# Interface mutations in a minibinder against decarboxylase NovR

Target, bacterial decarboxylase NovR: MSTPLHIPSRQGQVSDAEWQVRVDLAAAYRLVAAFGWDDLVFTHITARVPGTDDQFLINPYGLLFEEITASSLVKIDVHGNKLDDSPFPVNPAGFTIHSAIHAARHDAQCVLHTHTLNGVAVSAQKHGVLPLSQQSIFVLASLAYHDYEGVALREDEKARLVADLGDRHFLMLRNHGLLTVGPTVADAFLSMYLFEAVCAIQIRALAGGGELIPVDPAIIQTAQAQARQVTHGQGAGALTWPGLLRRLDRLNPGYRQ

Starting binder: MRKLTPAEVISAYFKGKISLDELVEDPDKLEAVRSFKKSMNPSIYYYYGELMTPEERKRLYGE

Co-folded model of the target and the binder:
Amino acid sequence: MSTPLHIPSRQGQVSDAEWQVRVDLAAAYRLVAAFGWDDLVFTHITARVPGTDDQFLINPYGLLFEEITASSLVKIDVHGNKLDDSPFPVNPAGFTIHSAIHAARHDAQCVLHTHTLNGVAVSAQKHGVLPLSQQSIFVLASLAYHDYEGVALREDEKARLVADLGDRHFLMLRNHGLLTVGPTVADAFLSMYLFEAVCAIQIRALAGGGELIPVDPAIIQTAQAQARQVTHGQGAGALTWPGLLRRLDRLNPGYRQ
Amino acid sequence: MRKLTPAEVISAYFKGKISLDELVEDPDKLEAVRSFKKSMNPSIYYYYGELMTPEERKRLYGE
């Protein structure tokens, strides 16, 4: 028999800016579950606490993504040590990749990681993401790769991962999964939506066995330049996010708590 | 007119507007083709390299 876990509200105990990030991050966790991108209690979405360089919010270890609320999120330092009185543990092994990225890039306000079937499948392919679709051409404009080096990020691996990522927004962790970096929770989520779609499309396109239509390299160049102009201000996340929150309010409310 | 980008040189080659001999003999176009990897994501370079024959790859990239 299970008893519902009661989580005291943290609203009013943190700044309004932090509370808003907590609401968005909790929503992102629940949306990841709603899209089927979750892997039980594994993987993470992390967000920087506003007004700080070195404080972050992460999922409580042991809760499913669809159970996460703004109050249940755990505040941690760059080493994964809890900074609040949360009763929940944090999985420090999962945080190491996120910590390395947050420390290296101040524009990395949110880091999102998935282990989806389609994402892992493409990450295992020698060539990675191919320029087969308009979506993939956009992702390829800001895509980096990092080779698999084991279950947990090694200490000497942090510098290699950061160097591989550079200033890109999409990171394919070969043989492992997908990762996105955004200036907001909404932007990191919308980047992951595109990245997941790219992988799903590629798996389907390649599974058919038929000849593919190559895109003209000059058209790819033009399309990528246009995509960089459109995403320069990172406005797509802000435009789409309210609709996603309304969808979540209908399908799995309670993240605002 | 303006100098072609690496992507435009490769596009012209695939369209038959520039022959393989013309590419190899023009140092600017050959450098554009060889630097294509630097101008675009490596996966794009890999993909278009797979569309070439081994002889094309050898003459253009020394592979």

The structures and binding effects described here, however plausible, were computed and not measured.

## The contact with target Asp216

Binding to the target was examined for the p.Lys15Glu candidate, and the prediction was a loss relative to the starting design. Binder Lys15, in helix 1, had formed a salt bridge with target Asp216, whereas the mutant could not be placed reliably on the target. Replacing an attractive charge with a repelling one was the likely cause. The starting design remained the baseline, the best design so far and the parent of the next candidate.

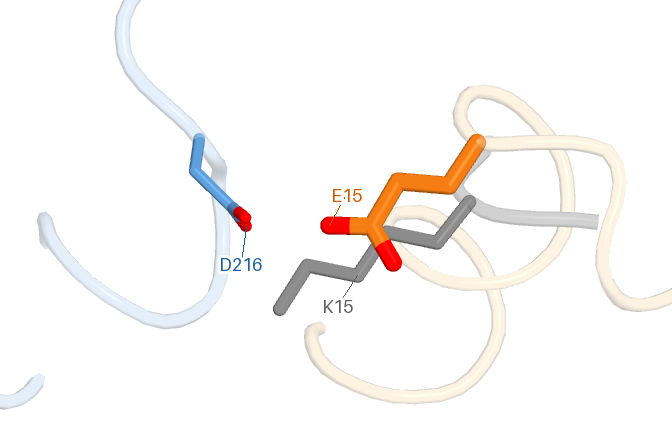
The p.Lys15Glu mutation is shown with target Asp216, with the old side chain in gray, the new one in orange and the target in blue. Only one of the repeated predictions is pictured each time, with dashes for its possible hydrogen bonds; the text counts only contacts that most of the models share.

## Helix 4 and the preceding loop

For this binder, p.Glu8Tyr/p.Asn41Trp/p.Tyr48Arg/p.Leu51Met was predicted to hinder binding. Binder Asn41 had hydrogen-bonded to the backbone of target Leu140 and Leu143. Binder Tyr48 had bonded to the backbone of target Val215 and rested against Pro217 and Ile220. Binder Leu51 had covered target Pro214, while binder Glu8 only grazed target Ala218. No dependable complex emerged, and the candidate was dropped. Lost backbone bonds or a charge on a nonpolar patch could each have contributed.

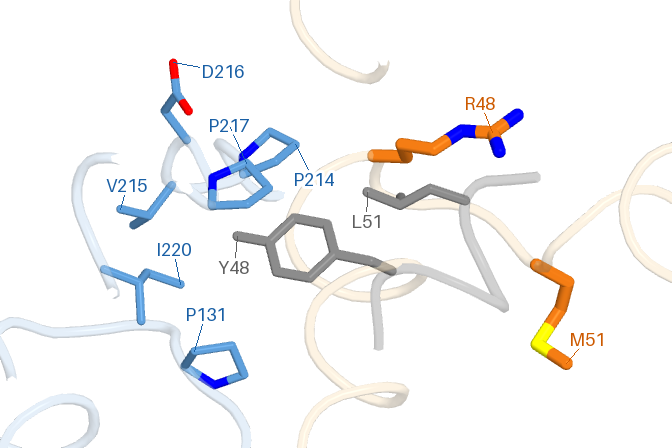
The p.Tyr48Arg/p.Leu51Met mutations are overlaid on the earlier pose near target Pro214, Val215, Pro217 and Ile220.

For the binder carrying p.Ile44Val, modelled association was disfavored relative to the baseline. Binder Ile44 had lain against target Pro131 and Leu140, and with valine the binding geometry became uncertain. The shorter side chain may have loosened the packing in this particular background, and the baseline stayed unchanged.

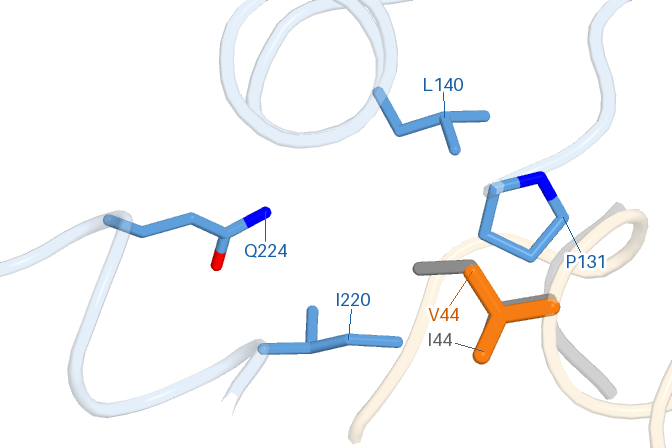
The p.Ile44Val mutation is shown with target Pro131 and Leu140.

With p.Thr5His/p.Ala7Pro/p.Met40Phe/p.Tyr48Met in place, the target was predicted to be engaged worse than by the baseline. Binder Thr5 had hydrogen-bonded to target Gln221, binder Ala7 had touched target Pro217 and Gln221, and binder Met40 had brushed target Ile220 and Gln224. The candidate had no trustworthy pose and was set aside. Proline lacks a backbone amide hydrogen to donate, and methionine removed the ring that binder Tyr48 had laid against target Pro217, but neither effect was isolated.

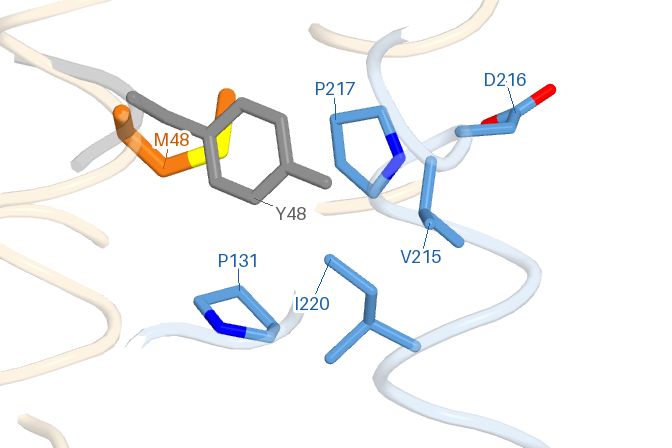
The p.Tyr48Met mutation is shown with target Val215, Pro217 and Ile220.

## The surfaces around target Ala218 and His127

The p.Ala7Gly/p.Tyr13Phe/p.Met40Phe/p.Glu50Ser candidate's engagement with the target was predicted to intensify. At binder position 7, the alanine's packing gave way to a backbone-to-backbone hydrogen bond between glycine and target Ala218. Binder Glu8 and Ser11 settled against that same residue, and Ser11 also met target Pro217. Hydrogen bonds from binder Thr5 to target Gln221 and from binder Asn41 to target Leu140 were lost. Removing the methyl group may have let helix 1 approach more closely, although the other mutations, which made no stable target contact, could have helped indirectly. All four entered the baseline.

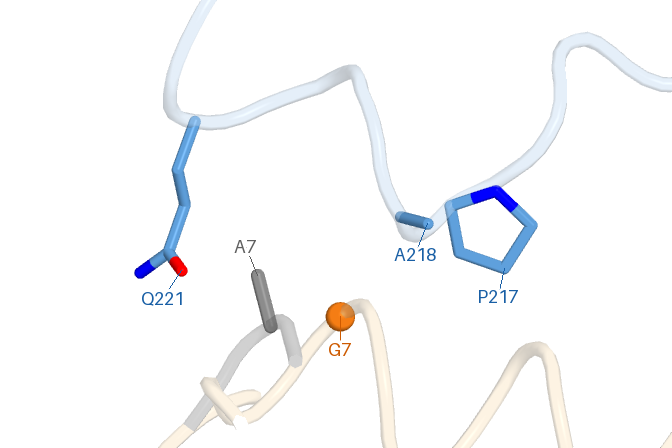
The p.Ala7Gly mutation is shown with target Pro217, Ala218 and Gln221.

The p.Ser35Ala/p.Ile44Val/p.Tyr46Ser candidate was expected to bind better and became the baseline. Binder Ser46 hydrogen-bonded to target His127, against which the tyrosine had only leaned. Binder Val44 retained contact with target Pro131 and Leu140, and binder position 35 stayed out of the interface. Binder Phe36 gained packing on target Pro217, the binder's Ser39 backbone bonded to target Gln221, and binder Asn41 recovered its bond to target Leu140, while some aromatic packing elsewhere was lost. Since p.Ile44Val had fared worse alone, its cost apparently depended on the background or was outweighed here.

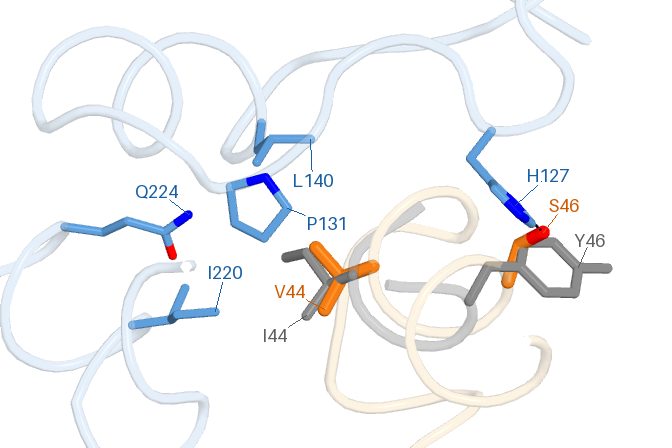
The p.Ile44Val/p.Tyr46Ser mutations are shown with target His127, Pro131 and Leu140.

When binding was computed for p.Phe36Val/p.Phe40Ser, the result was a loss relative to the baseline. Binder Phe36 had covered target Pro217, and binder Phe40 had by then come to rest on target Ile220 and Gln221. The valine made no lasting contact, and the serine only skimmed target Leu143 and Arg168. Binder Ser39, Asn41 and Val44 also lost contacts, suggesting that one or both rings supported the surrounding segment. Both phenylalanines were kept.

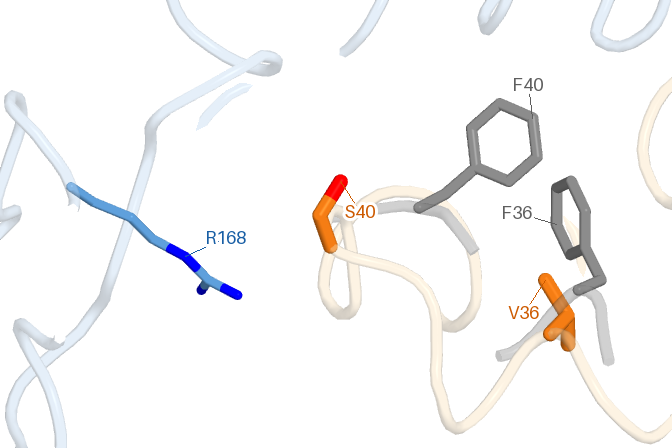
The p.Phe36Val/p.Phe40Ser mutations are shown with target Arg168, with the old binder laid onto the new pose.

In the predictions, p.Glu8Ser/p.Ser46Asn hindered binding and was not retained. Binder Glu8's packing against target Ala218 dwindled to a glancing contact, as did the hydrogen bond from binder position 46 to target His127. Target Gln221 gained bonds to binder Thr5 and Gly7 but lost the one to binder Ser39. Asparagine, though polar, may have lacked the geometry to replace the serine hydroxyl.

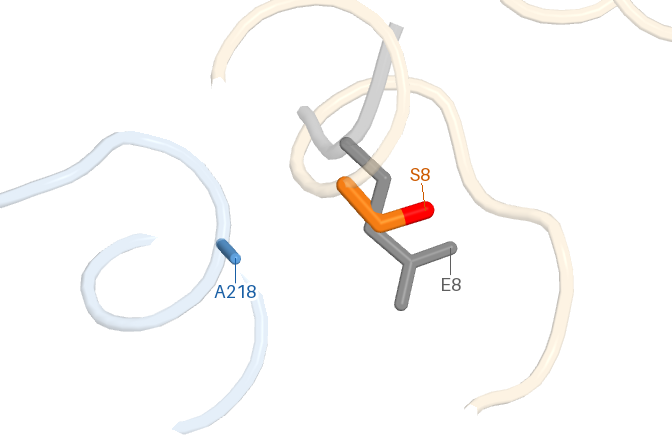
The p.Glu8Ser mutation is shown with target Ala218.

## Helix 1 and its surroundings

For the binder carrying p.Gly7Ser/p.Lys15Asn, predicted association was strongly disfavored, and the baseline stood. Binder Gly7 had lightly touched target Pro217 and Ala218, while binder Lys15 had paired with target Asp216. The mutant's placement was unresolved. Neutral asparagine could not preserve a salt bridge, and serine may have crowded the approach of helix 1.

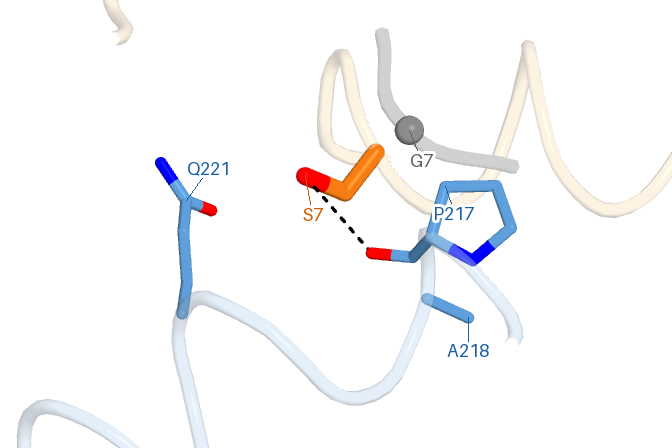
The p.Gly7Ser mutation is shown with target Pro217, Ala218 and Gln221.

With p.Val9Ala/p.Glu25Asn in place, the modelled target was engaged better than by the baseline, and both mutations were carried forward. Neither position contacted the target consistently before or after, so direct contacts did not explain the gain. Elsewhere, target Gln221 exchanged its bond to binder Ser39 for bonds to binder Thr5 and the Gly7 backbone, and binder Phe40 reached target Pro217. A small adjustment in the binder's fold was one possible cause.

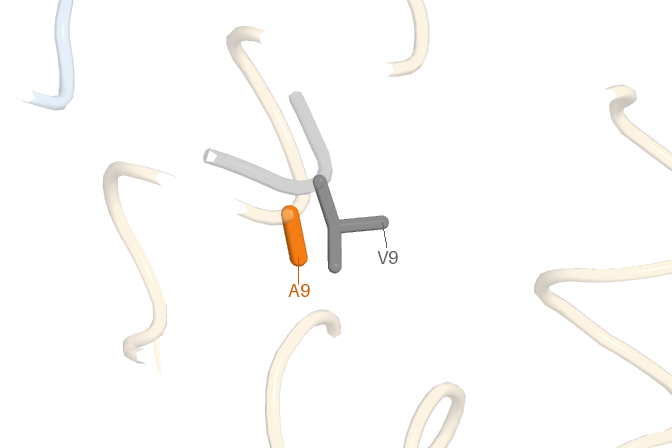
The p.Val9Ala mutation is shown with no target residue close enough to be drawn.

The p.Gly7Ala/p.Val33Ala/p.Asn41His/p.Ser46Tyr candidate's engagement was predicted to fade, and it was dropped. Binder Ala7 lost the backbone hydrogen bonds that glycine had made with target Ala218 and Gln221. Binder His41 lay against target Leu140, Leu143 and Tyr145 but kept only the bond to the Leu143 backbone. Binder Tyr46 touched target His127 without bonding to it, and binder position 33 remained outside the interface. Added packing apparently failed to offset the lost hydrogen bonds.

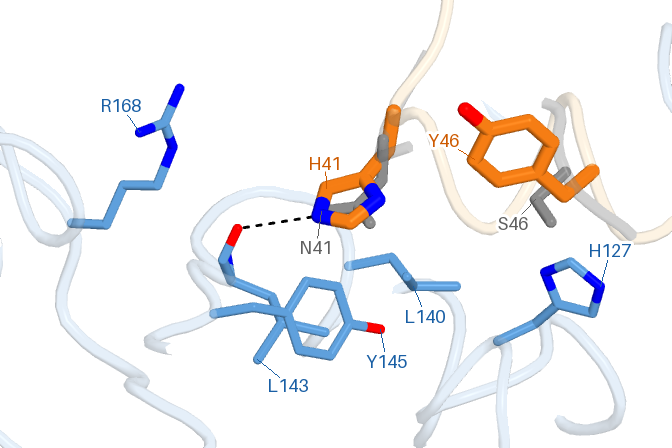
The p.Asn41His/p.Ser46Tyr mutations are shown with target His127, Leu140, Leu143 and Tyr145.

## The nonpolar patch around target Pro217

The p.Pro6Tyr/p.Tyr48Val candidate was expected to bind far worse and was discarded. Binder Pro6 had scarcely reached target Gln221, whereas binder Tyr48 had spanned target Pro214 and Pro217 and bonded to the Val215 backbone. No credible complex was obtained. Valine was probably too short to cover this patch, although replacing the proline at the start of helix 1 may also have mattered.

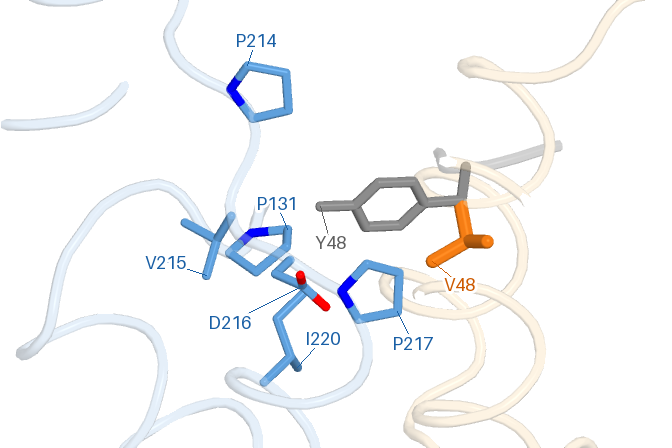
The p.Tyr48Val mutation is shown with target Pro214, Val215 and Pro217.

Binding was modelled for p.Gly7Ala/p.Ala35Ser/p.Phe40Met, and the result was a large loss relative to the baseline. Binder Ala7 rested on target Pro217 and Gln221 but again lacked glycine's backbone bonds. Binder Met40 retained contact with target Ile220 but not Pro217 or Gln221, and binder position 35 stayed clear of the target. These reversions, which were not kept, suggested that glycine, phenylalanine or both had become important to the fit.

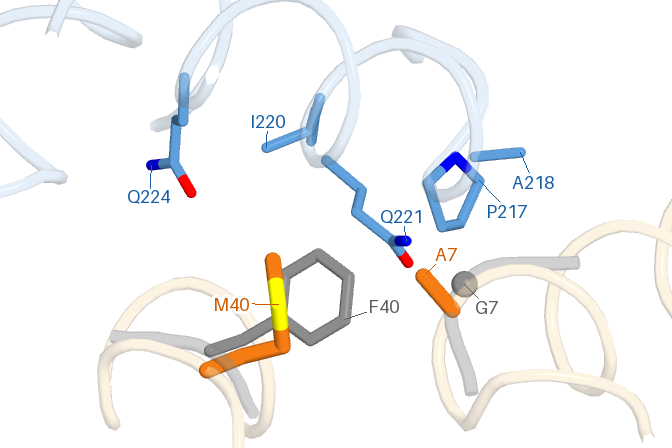
The p.Gly7Ala/p.Phe40Met mutations are shown with target Pro217, Ala218, Ile220 and Gln221.

For this binder, p.Tyr48Phe was predicted to help binding. Removing the hydroxyl eliminated the hydrogen bond to the backbone of target Val215, but the ring stayed against target Pro214 and Pro217 and also reached Ile220. This single mutation showed that the bond was dispensable in the model, probably because a wholly nonpolar ring suited the patch better. Phe48 joined the baseline.

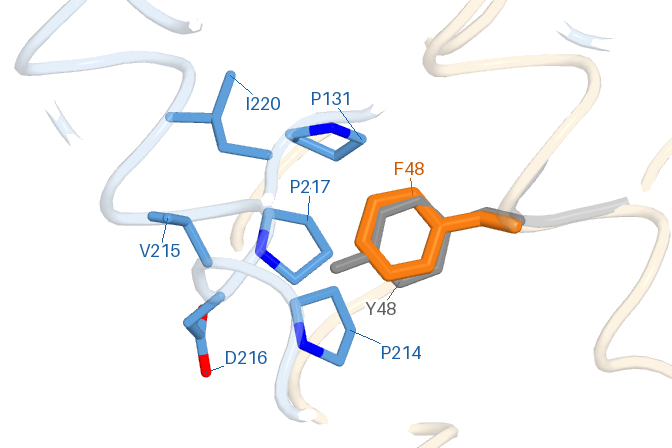
The p.Tyr48Phe mutation is shown with target Pro214, Val215, Pro217 and Ile220.

## Polar contacts of helices 1 and 4

For the binder carrying p.Glu8Asp/p.Lys15Gln/p.Ser46Tyr/p.Ser50Thr, computed association was strongly disfavored, and the baseline was retained. Binder Glu8 and Ser50 had made only marginal contacts, but binder Lys15 had bridged to target Asp216 and binder Ser46 had bonded to target His127. The candidate could not be positioned with confidence. Every candidate lacking the positive charge at position 15 had fared worse, which made the salt bridge a plausible part of the explanation.

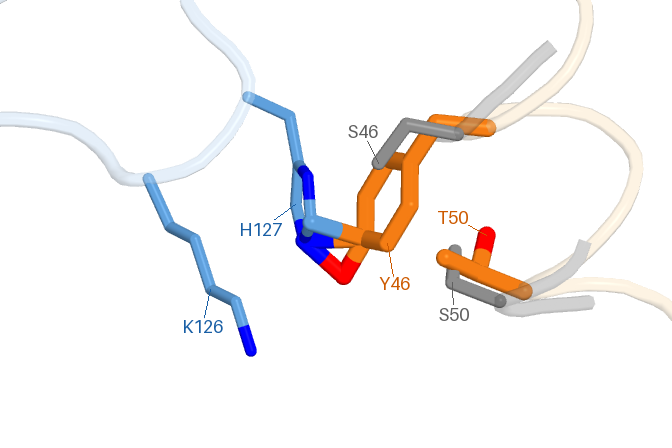
The p.Ser46Tyr/p.Ser50Thr mutations are shown with target Lys126 and His127.

With p.Gly7Arg in place, predicted engagement was far worse than for the baseline. Binder Gly7 had made backbone hydrogen bonds with target Ala218 and Gln221, and the arginine mutant yielded no reliable pose. So close an approach probably left little room for a side chain, consistent with the candidates bearing alanine, serine or proline there. Glycine was kept.

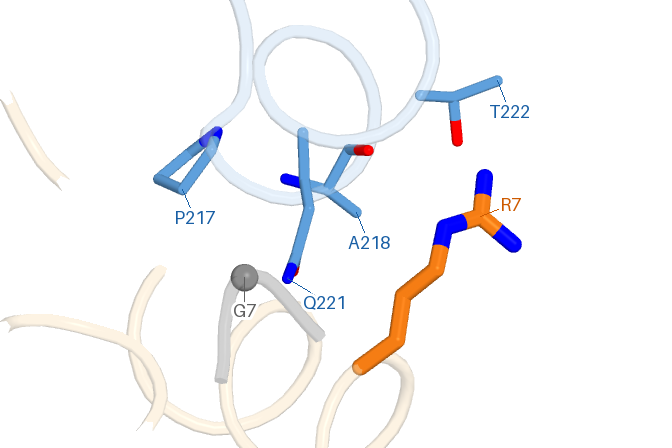
The p.Gly7Arg mutation is overlaid on the earlier pose near target Pro217, Ala218, Gln221 and Thr222.

The p.Ser43Met candidate's engagement was expected to fade sharply, and it was not adopted. Binder Ser43 had hydrogen-bonded to the backbone of target His127 and to target Tyr145. Methionine touched both residues but bonded to neither, and binder Asn41 lost its hold on target Leu140. New packing between binder Tyr47 and target His127 did not compensate. The site appeared to call for a small hydroxyl-bearing residue.

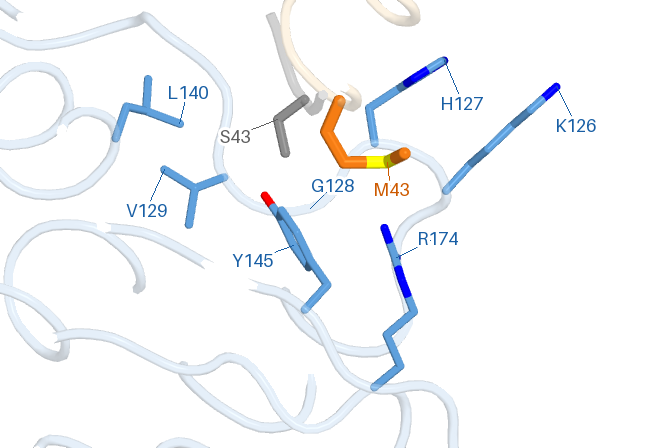
The p.Ser43Met mutation is shown with target His127, Leu140 and Tyr145.

## Nonpolar contacts of helices 3 and 4

The p.Phe36Met/p.Ser39Gly/p.Val44Arg candidate was predicted to bind far worse, leaving the baseline unchanged. Binder Phe36 had covered target Pro217, binder Ser39 had grazed target Gln221 and Gln224, and binder Val44 had sat against target Pro131 and Leu140. The mutant complex was poorly defined. A long, charged arginine on a nonpolar surface was a likely liability, though the lost ring or a helix loosened by glycine could have contributed.

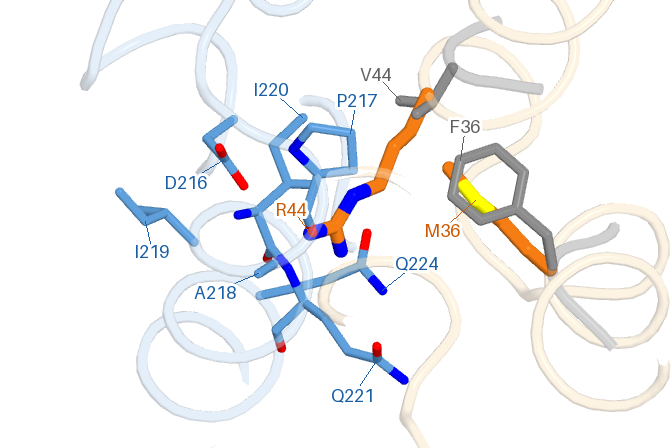
The p.Phe36Met/p.Val44Arg mutations are overlaid on the earlier pose near target Pro217, Ile220, Gln221 and Gln224.

## The whole interface

The best design overall was the baseline established by p.Tyr48Phe, which was predicted to bind far better than the start and had a confidently modelled interface. It carried p.Ala7Gly/p.Val9Ala/p.Tyr13Phe/p.Glu25Asn/p.Ser35Ala/p.Met40Phe/p.Ile44Val/p.Tyr46Ser/p.Tyr48Phe/p.Glu50Ser.

Final binder: MRKLTPGEAISAFFKGKISLDELVNDPDKLEAVRAFKKSFNPSVYSYFGSLMTPEERKRLYGE

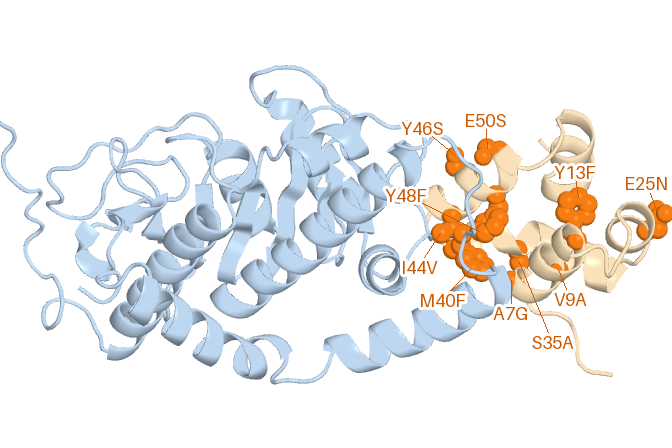
The final complex is shown with the target in pale blue, the binder in pale orange and side chains that differ from the start as orange spheres.

In helix 1, the predictions favored glycine at binder position 7, for backbone bonds to target Ala218 and Gln221, and a positive charge at binder position 15 opposite target Asp216. Binder Thr5 and Ser11 added hydrogen bonds to target Gln221 and Asp216, respectively. The target's Pro214, Pro217 and Ile220 patch was best covered by phenylalanines at binder positions 36, 40 and 48, alongside binder Ile10. Binder Val44 and Tyr47 extended this packing across target Leu130, Pro131 and Leu140. Short polar residues were favored nearby, with binder Asn41 bonding to the backbone of target Leu140 and Leu143, binder Ser43 to target His127 and Tyr145, and binder Ser46 to target His127.

Among single binder mutations, the predictions argued against a bulky residue at position 7, a negative charge at 15 and a long nonpolar residue at 43. Less directly, combined mutations argued against any side chain at 7, a neutral residue at 15, larger residues at 41 or 46, a charge at 44, and loss of the rings at 36, 40 or 48.